User: The target is the importin alpha subunit from Timema.

Target sequence: MVIDSGVVPKLIPLLSHKEVKVQTAALRAVGNIVTGTDEQTQVVLNCDALSHFPALLTHQKEKICKEAVWFLSNITAGNQQQVQAVIDTELLPKIIRNLSKVANGAGTLTF

Starting minibinder: GVEERMAGKVRFYAALYEEVGGDRRKQELVHDFVDANFEQILDREGVSPARRRQVRREFDREMERVEREFEAR

Predicted complex (target, then binder):
Amino acid sequence: MVIDSGVVPKLIPLLSHKEVKVQTAALRAVGNIVTGTDEQTQVVLNCDALSHFPALLTHQKEKICKEAVWFLSNITAGNQQQVQAVIDTELLPKIIRNLSKVANGAGTLTF
Amino acid sequence: GVEERMAGKVRFYAALYEEVGGDRRKQELVHDFVDANFEQILDREGVSPARRRQVRREFDREMERVEREFEAR
């Protein structure tokens, strides 16, 4: 997918939108971008995407928590600086709290 | 390449494992999470079956090393 870098700055604020449907759609759209290249992931990080994730990881809707965890795992598939960015944001306790939501009884991830 | 991706995942695992501490259930969840994500990386990289087996063994050894180093504290 060819991503217009001008659209990412408009998507990121929607991660904290009051309407859950808008918030969910934004999370999925940004999530697709971070499955791409390290350059595409870096555009997302440069728009301060990670600052939205304390709220996303504590969201009442389980689906949002699951997608937030998967989003962060995709960033950690990037280069070492991108991995360190996730480590440095102090999101780790919140990621851990949600792991049972992304695994079944056998430890297999389900999304 | 795959080696850089593996190094990053091992670092991420170590950070998560340290955060969990001695809670065995959470340690298993962290292990399974990072392991599944590494399998996803291998799928995306399109490595040969022989290379995949080699990298898989290396990754398993690195995760075990992280676990042993933590337990030695």
């Amino acid at each position: 997918m060819v991503i217009d870098s001008g659209v990412v700055p408009k998507l990121i604020p929607l991660l904290s939108h009051k309407e859950v449907k808008v918030q969910t759609a934004a999370l999925r759209a940004v999530g697709n971008i971070v499955t791409g290249t390290d350059e595409q992931t870096q555009v997302v990080l440069n728009c301060d995407a990670l600052s939205h994730f304390p709220a996303l990881l504590t969201h009442q809707k389980e689906k949002i928590c699951k997608e937030a965890v998967w989003f962060l795992s995709n960033i950690t598939a990037g280069n070492q600086q991108q991995v360190q960015a996730v480590i440095d944001t102090e999101l780790l306790p919140k990621i851990i709290r949600n792991l049972s939501k992304v695994a079944n009884g056998a430890g297999t991830l389900t999304f | 390449g795959v080696e850089e991706r593996m190094a990053g995942k091992v670092r991420f695992y170590a950070a998560l494992y340290e955060e969990v501490g001695g809670d065995r259930r959470k340690q298993e969840l962290v292990h399974d999470f990072v392991d599944a994500n590494f399998e996803q990386i291998l799928d995306r990289e399109g490595v040969s079956p022989a290379r995949r087996r080699q990298v898989r063994r290396e990754f398993d050894r690195e995760m075990e090393r992280v676990e042993r180093e933590f337990e030695a504290r």

Model: All structures and binding effects here are computed predictions, not measurements.

User: In the first trial, does glutamate in place of the binder's Ala7 improve binding?

Model: No, predicted binding is on a par, so the start remains the running best. Either side chain, on the binder's first helix, only grazes target Gln80.

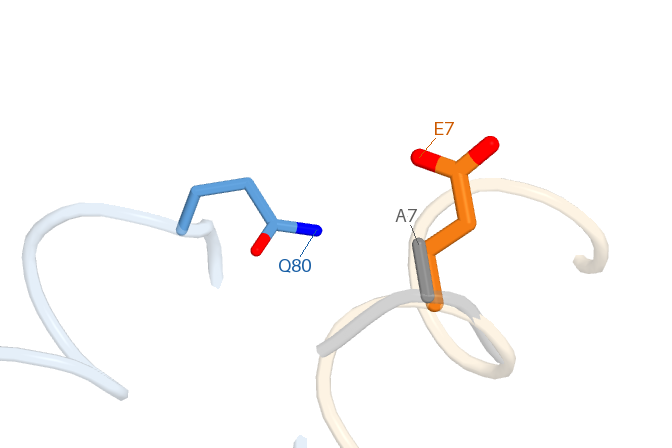
Glutamate (orange) replaces Ala7 (gray) beside target Gln80 (blue). Each close-up shows one of several predicted models, with close polar atoms joined by dashes; a bond that most other predictions lack is treated as absent in the text.

User: With aspartate in place of Glu4, would binding suffer?

Model: No, it is expected to hold steady. Glutamate brushes target Asn79 and Gln80, while the shorter aspartate hydrogen-bonds to Gln80 without evident benefit.

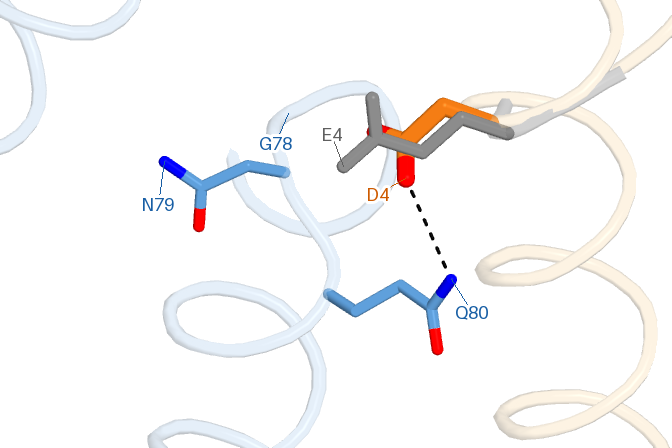
Aspartate replaces Glu4 near target Gly78, Asn79 and Gln80.

User: Judge arginine in place of Lys9 with valine in place of Leu29: does binding drop?

Model: No, predicted binding holds steady. Arginine keeps lysine's hydrogen bond to target Thr76 and also reaches Ser73. On the second helix, valine stays against target Leu99 but trades Ser100 for Ala103.

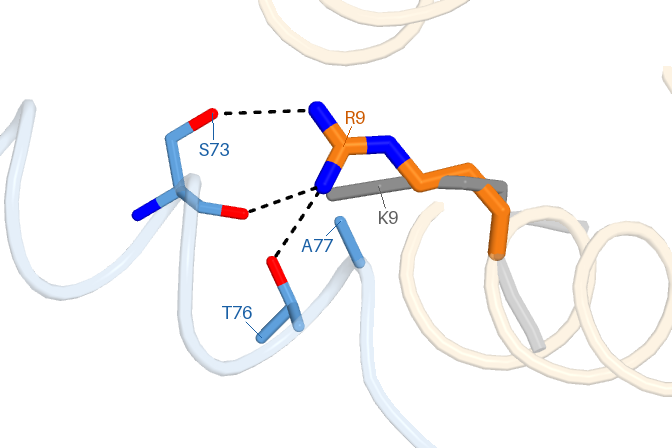
Arginine replaces Lys9 near target Ser73, Thr76 and Ala77.

User: Consider serine in place of Asp32. Does it raise, lower or preserve binding?

Model: It preserves predicted binding. Aspartate skims target Gly107 and serine skims Leu109, suggesting this second-helix charge contributes little.

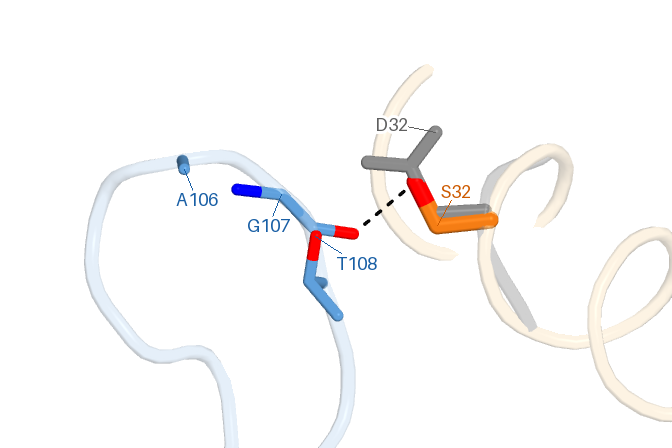
Serine replaces Asp32 near target Ala106, Gly107 and Thr108.

User: Does alanine in place of Lys9, with leucine in place of Phe12, improve on the running best?

Model: Yes, predicted binding improves, and both mutations carry forward. Alanine gives up lysine's hydrogen bond to target Thr76, while leucine rests against that threonine as phenylalanine did. Binder Asn37 shifts its packing from target Ser73 to Thr76, and binder Val30 meets target Ile96. Smaller side chains may let the helices settle better, though neither mutation can be credited alone.

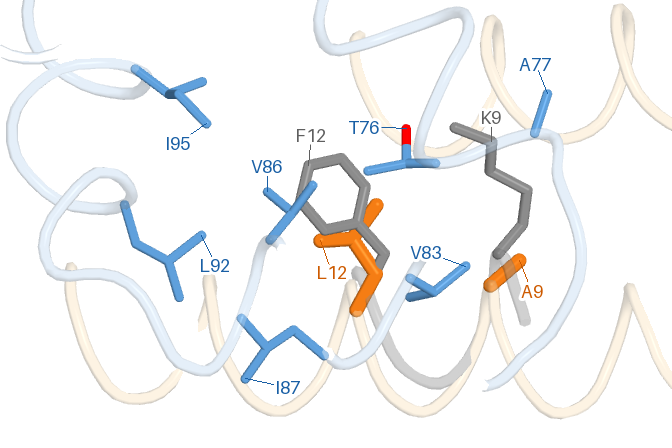
Alanine and leucine replace Lys9 and Phe12 near target Thr76, Val83 and Ile87.

User: With glutamate in place of Ala7 on this new design, would binding suffer?

Model: No, it is predicted to hold steady. Alanine's glancing contact with target Gln80 becomes a hydrogen bond, which may scarcely repay the cost of displacing water.

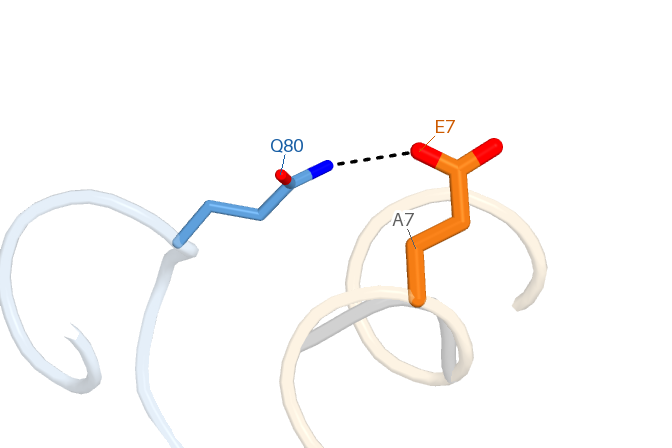
Glutamate replaces Ala7 beside target Gln80.

User: Judge threonine in place of Arg5 with phenylalanine in place of Gly8: does binding drop?

Model: Yes, predicted binding drops sharply. Threonine loses arginine's salt bridge to target Asp38 and its hydrogen bonds to the backbone of Ala77 and Gly78. Phenylalanine lies against target Gln80, which loses hydrogen bonds from binder Glu4 and Arg11. Lost charge pairing, added bulk or both could be responsible.

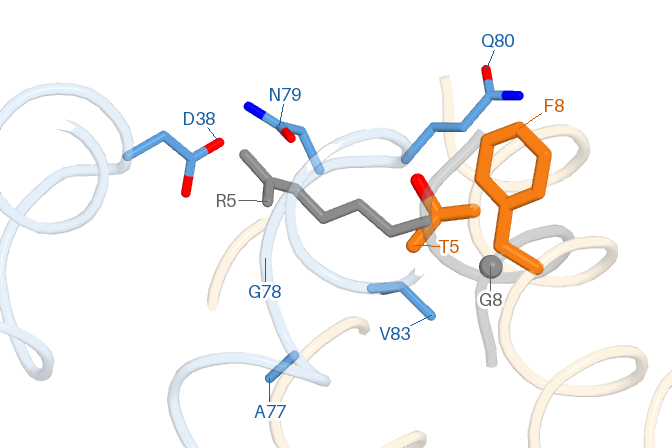
Threonine and phenylalanine replace Arg5 and Gly8 near target Asp38, Gly78 and Gln80.

User: Consider asparagine in place of both Leu12 and Arg44. Does that raise, lower or preserve binding?

Model: It lowers predicted binding greatly. In the running best, Leu12 touches target Thr76, while second-helix Arg44 hydrogen-bonds to target Asn74 and the Val34 backbone. The variant cannot be placed reliably on the target, so its contacts are unknown. Losing either the nonpolar packing or arginine's reach might matter.

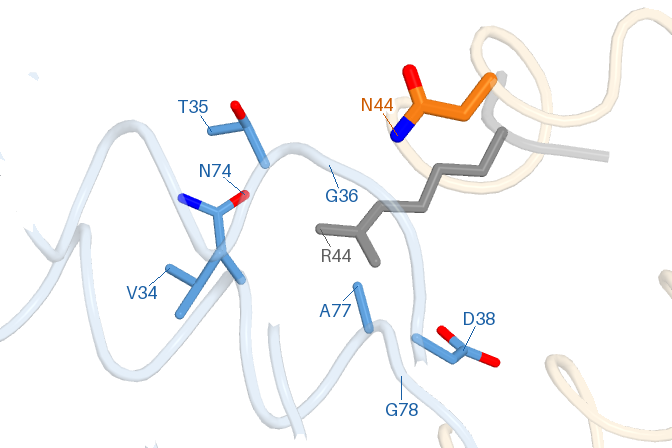
Asparagine replaces Arg44, shown with target Val34, Asn74 and Ala77.

User: Does valine in place of Asn37 improve on the running best?

Model: Yes, predicted binding improves, and valine carries forward. Asparagine hydrogen-bonds to target Thr76 and the Ser73 backbone, whereas valine nestles against Ser73, Thr76 and Ala77. Nearby on the second helix, Ala36 gains contact with target Phe111. This patch seems to reward compact nonpolar packing over hydrogen bonding.

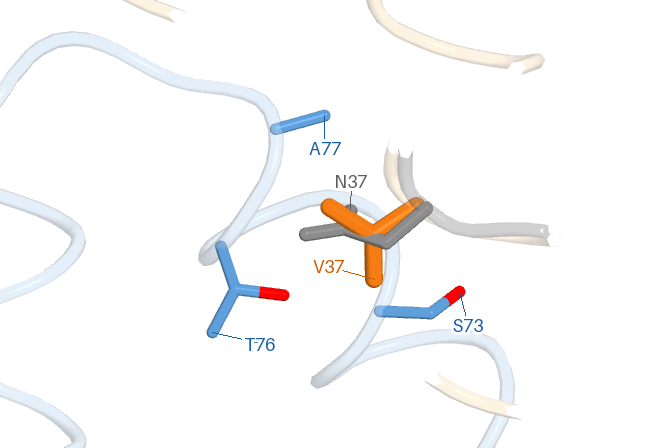
Valine replaces Asn37 near target Ser73, Thr76 and Ala77.

User: With methionine in place of Leu16, would binding suffer?

Model: No, modelled binding holds steady. Both first-helix side chains cover target Leu92 and Ile96, a greasy surface that apparently accepts either shape.

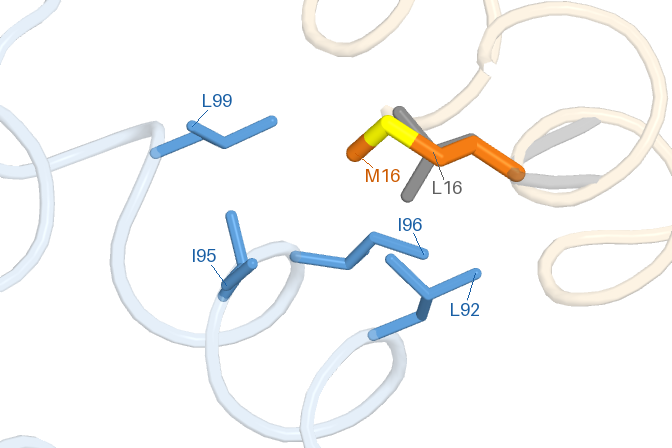
Methionine replaces Leu16 near target Leu92 and Ile96.

User: Judge methionine in place of Arg11: does binding drop?

Model: No, it stays level in the prediction. Arginine's hydrogen bonds to target Gln80 and Gln84 give way to packing against those residues, Val83 and Ile87. The exchange appears roughly even.

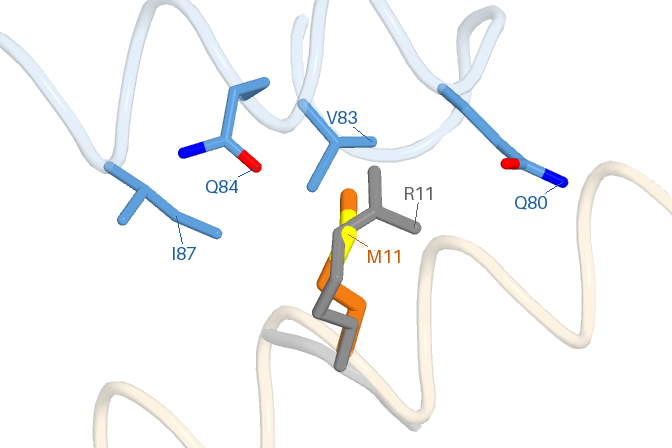
Methionine replaces Arg11 near target Gln80, Val83, Gln84 and Ile87.

User: Consider lysine in place of Arg5. Does it raise, lower or preserve binding?

Model: It preserves computed binding. Lysine loses the hydrogen bonds to the target backbone and leans on Gly78 and Asn79, but keeps the Asp38 salt bridge. That suggests the charge matters more than those bonds.

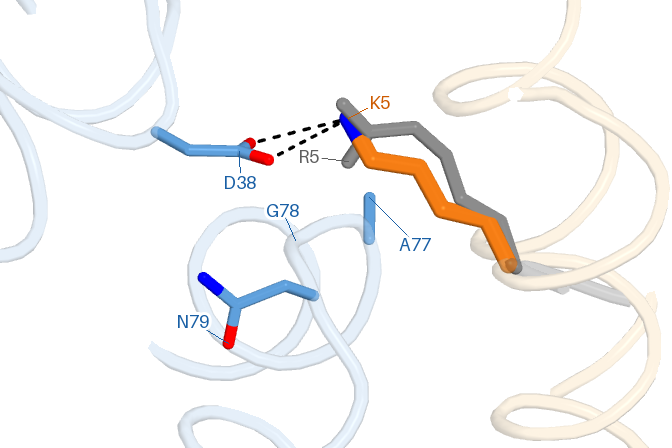
Lysine replaces Arg5 near target Asp38, Gly78 and Asn79.

User: Does alanine in place of Val20 improve on the running best?

Model: No, predicted binding is on a par. Trimming this first-helix side chain nearly removes its contact with target Ile96, perhaps tolerated because other binder residues also cover that isoleucine.

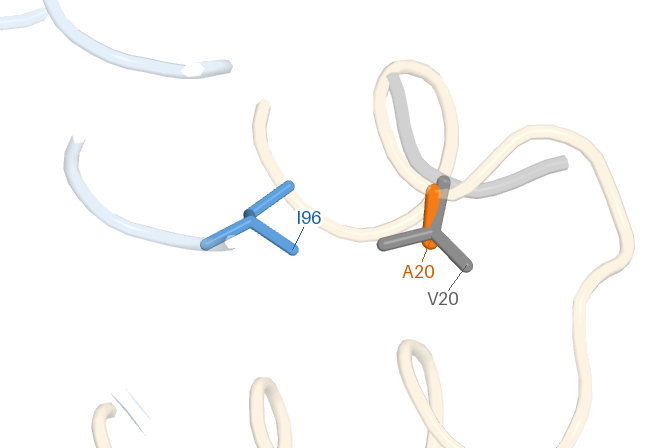
Alanine replaces Val20 beside target Ile96.

User: With glutamate in place of Ala7 and proline in place of Ser48, would binding suffer?

Model: No, it is expected to hold steady. Glutamate again hydrogen-bonds to target Gln80. Position 48 lies in a binder loop, where neither serine nor proline makes lasting contact with the target.

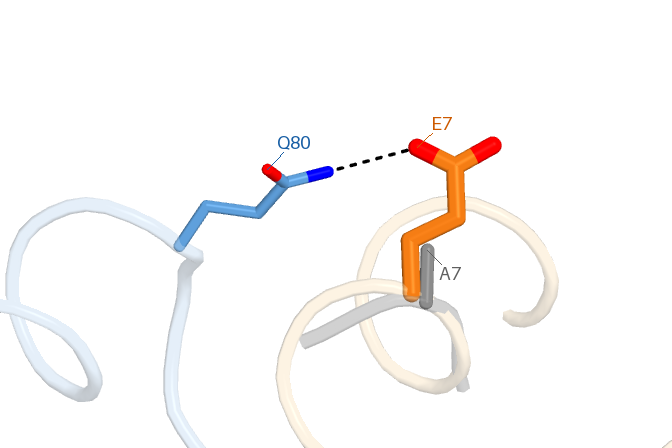
Glutamate replaces Ala7 beside target Gln80.

User: Judge glutamate in place of Ala7 alone: does binding drop?

Model: No, predicted binding holds steady. The same hydrogen bond replaces alanine's faint touch on target Gln80, so proline was probably not masking a gain.

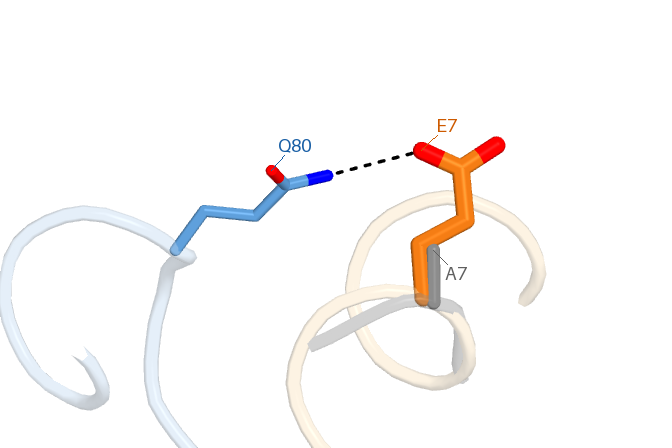
Glutamate replaces Ala7 beside target Gln80.

User: Consider lysine in place of Arg5 with aspartate in place of Lys26. Does that raise, lower or preserve binding?

Model: It preserves predicted binding. Lysine retains the salt bridge to target Asp38. Second-helix position 26 touches target Ile96 before and after, and that uncharged partner may explain why reversing the charge matters little.

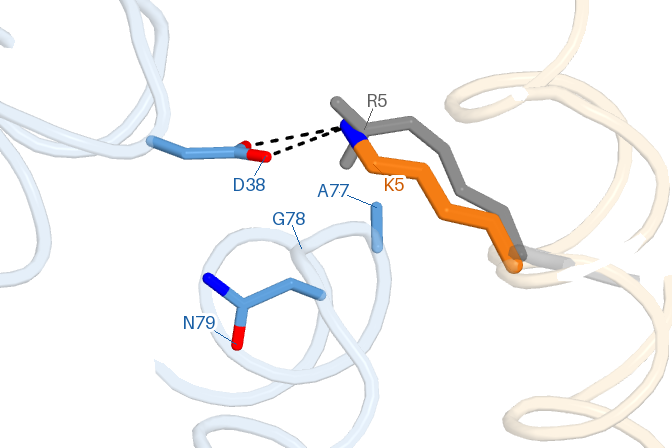
Lysine replaces Arg5 near target Asp38 and Gly78.

User: Which design is best overall?

Model: The one with alanine in place of Lys9, leucine in place of Phe12 and valine in place of Asn37. It is predicted to bind far better than the start, with a confidently modelled interface.

Its sequence: GVEERMAGAVRLYAALYEEVGGDRRKQELVHDFVDAVFEQILDREGVSPARRRQVRREFDREMERVEREFEAR

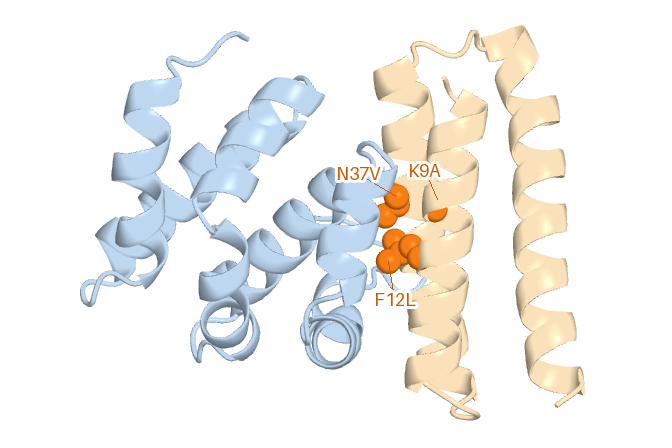
The final complex shows the target in pale blue, the binder in pale orange and the changed side chains as orange spheres.

User: What does this target want from a binder?

Model: The predictions favor a nonpolar core. Binder Val37 and Leu12 sit against target Thr76, with leucine favored together with a small Ala9. Leucine or methionine at binder position 16 covers target Leu92 and Ile96. Binder Phe33, never varied, spans target Val69, Ser73, Ile95, Leu99 and Leu109.

They also favor positive charge near target Asp38: arginine or lysine at binder position 5, and probably Arg44, which also forms a salt bridge with it in the final design. Binder position 11 accepts arginine or methionine, while extra hydrogen bonds to target Gln80 bring no clear predicted gain.

The combinations to avoid are a short, neutral residue at binder position 5 with a bulky one at 8, and asparagine at both 12 and 44. Each pair greatly weakens predicted binding, though the share of each mutation is unresolved.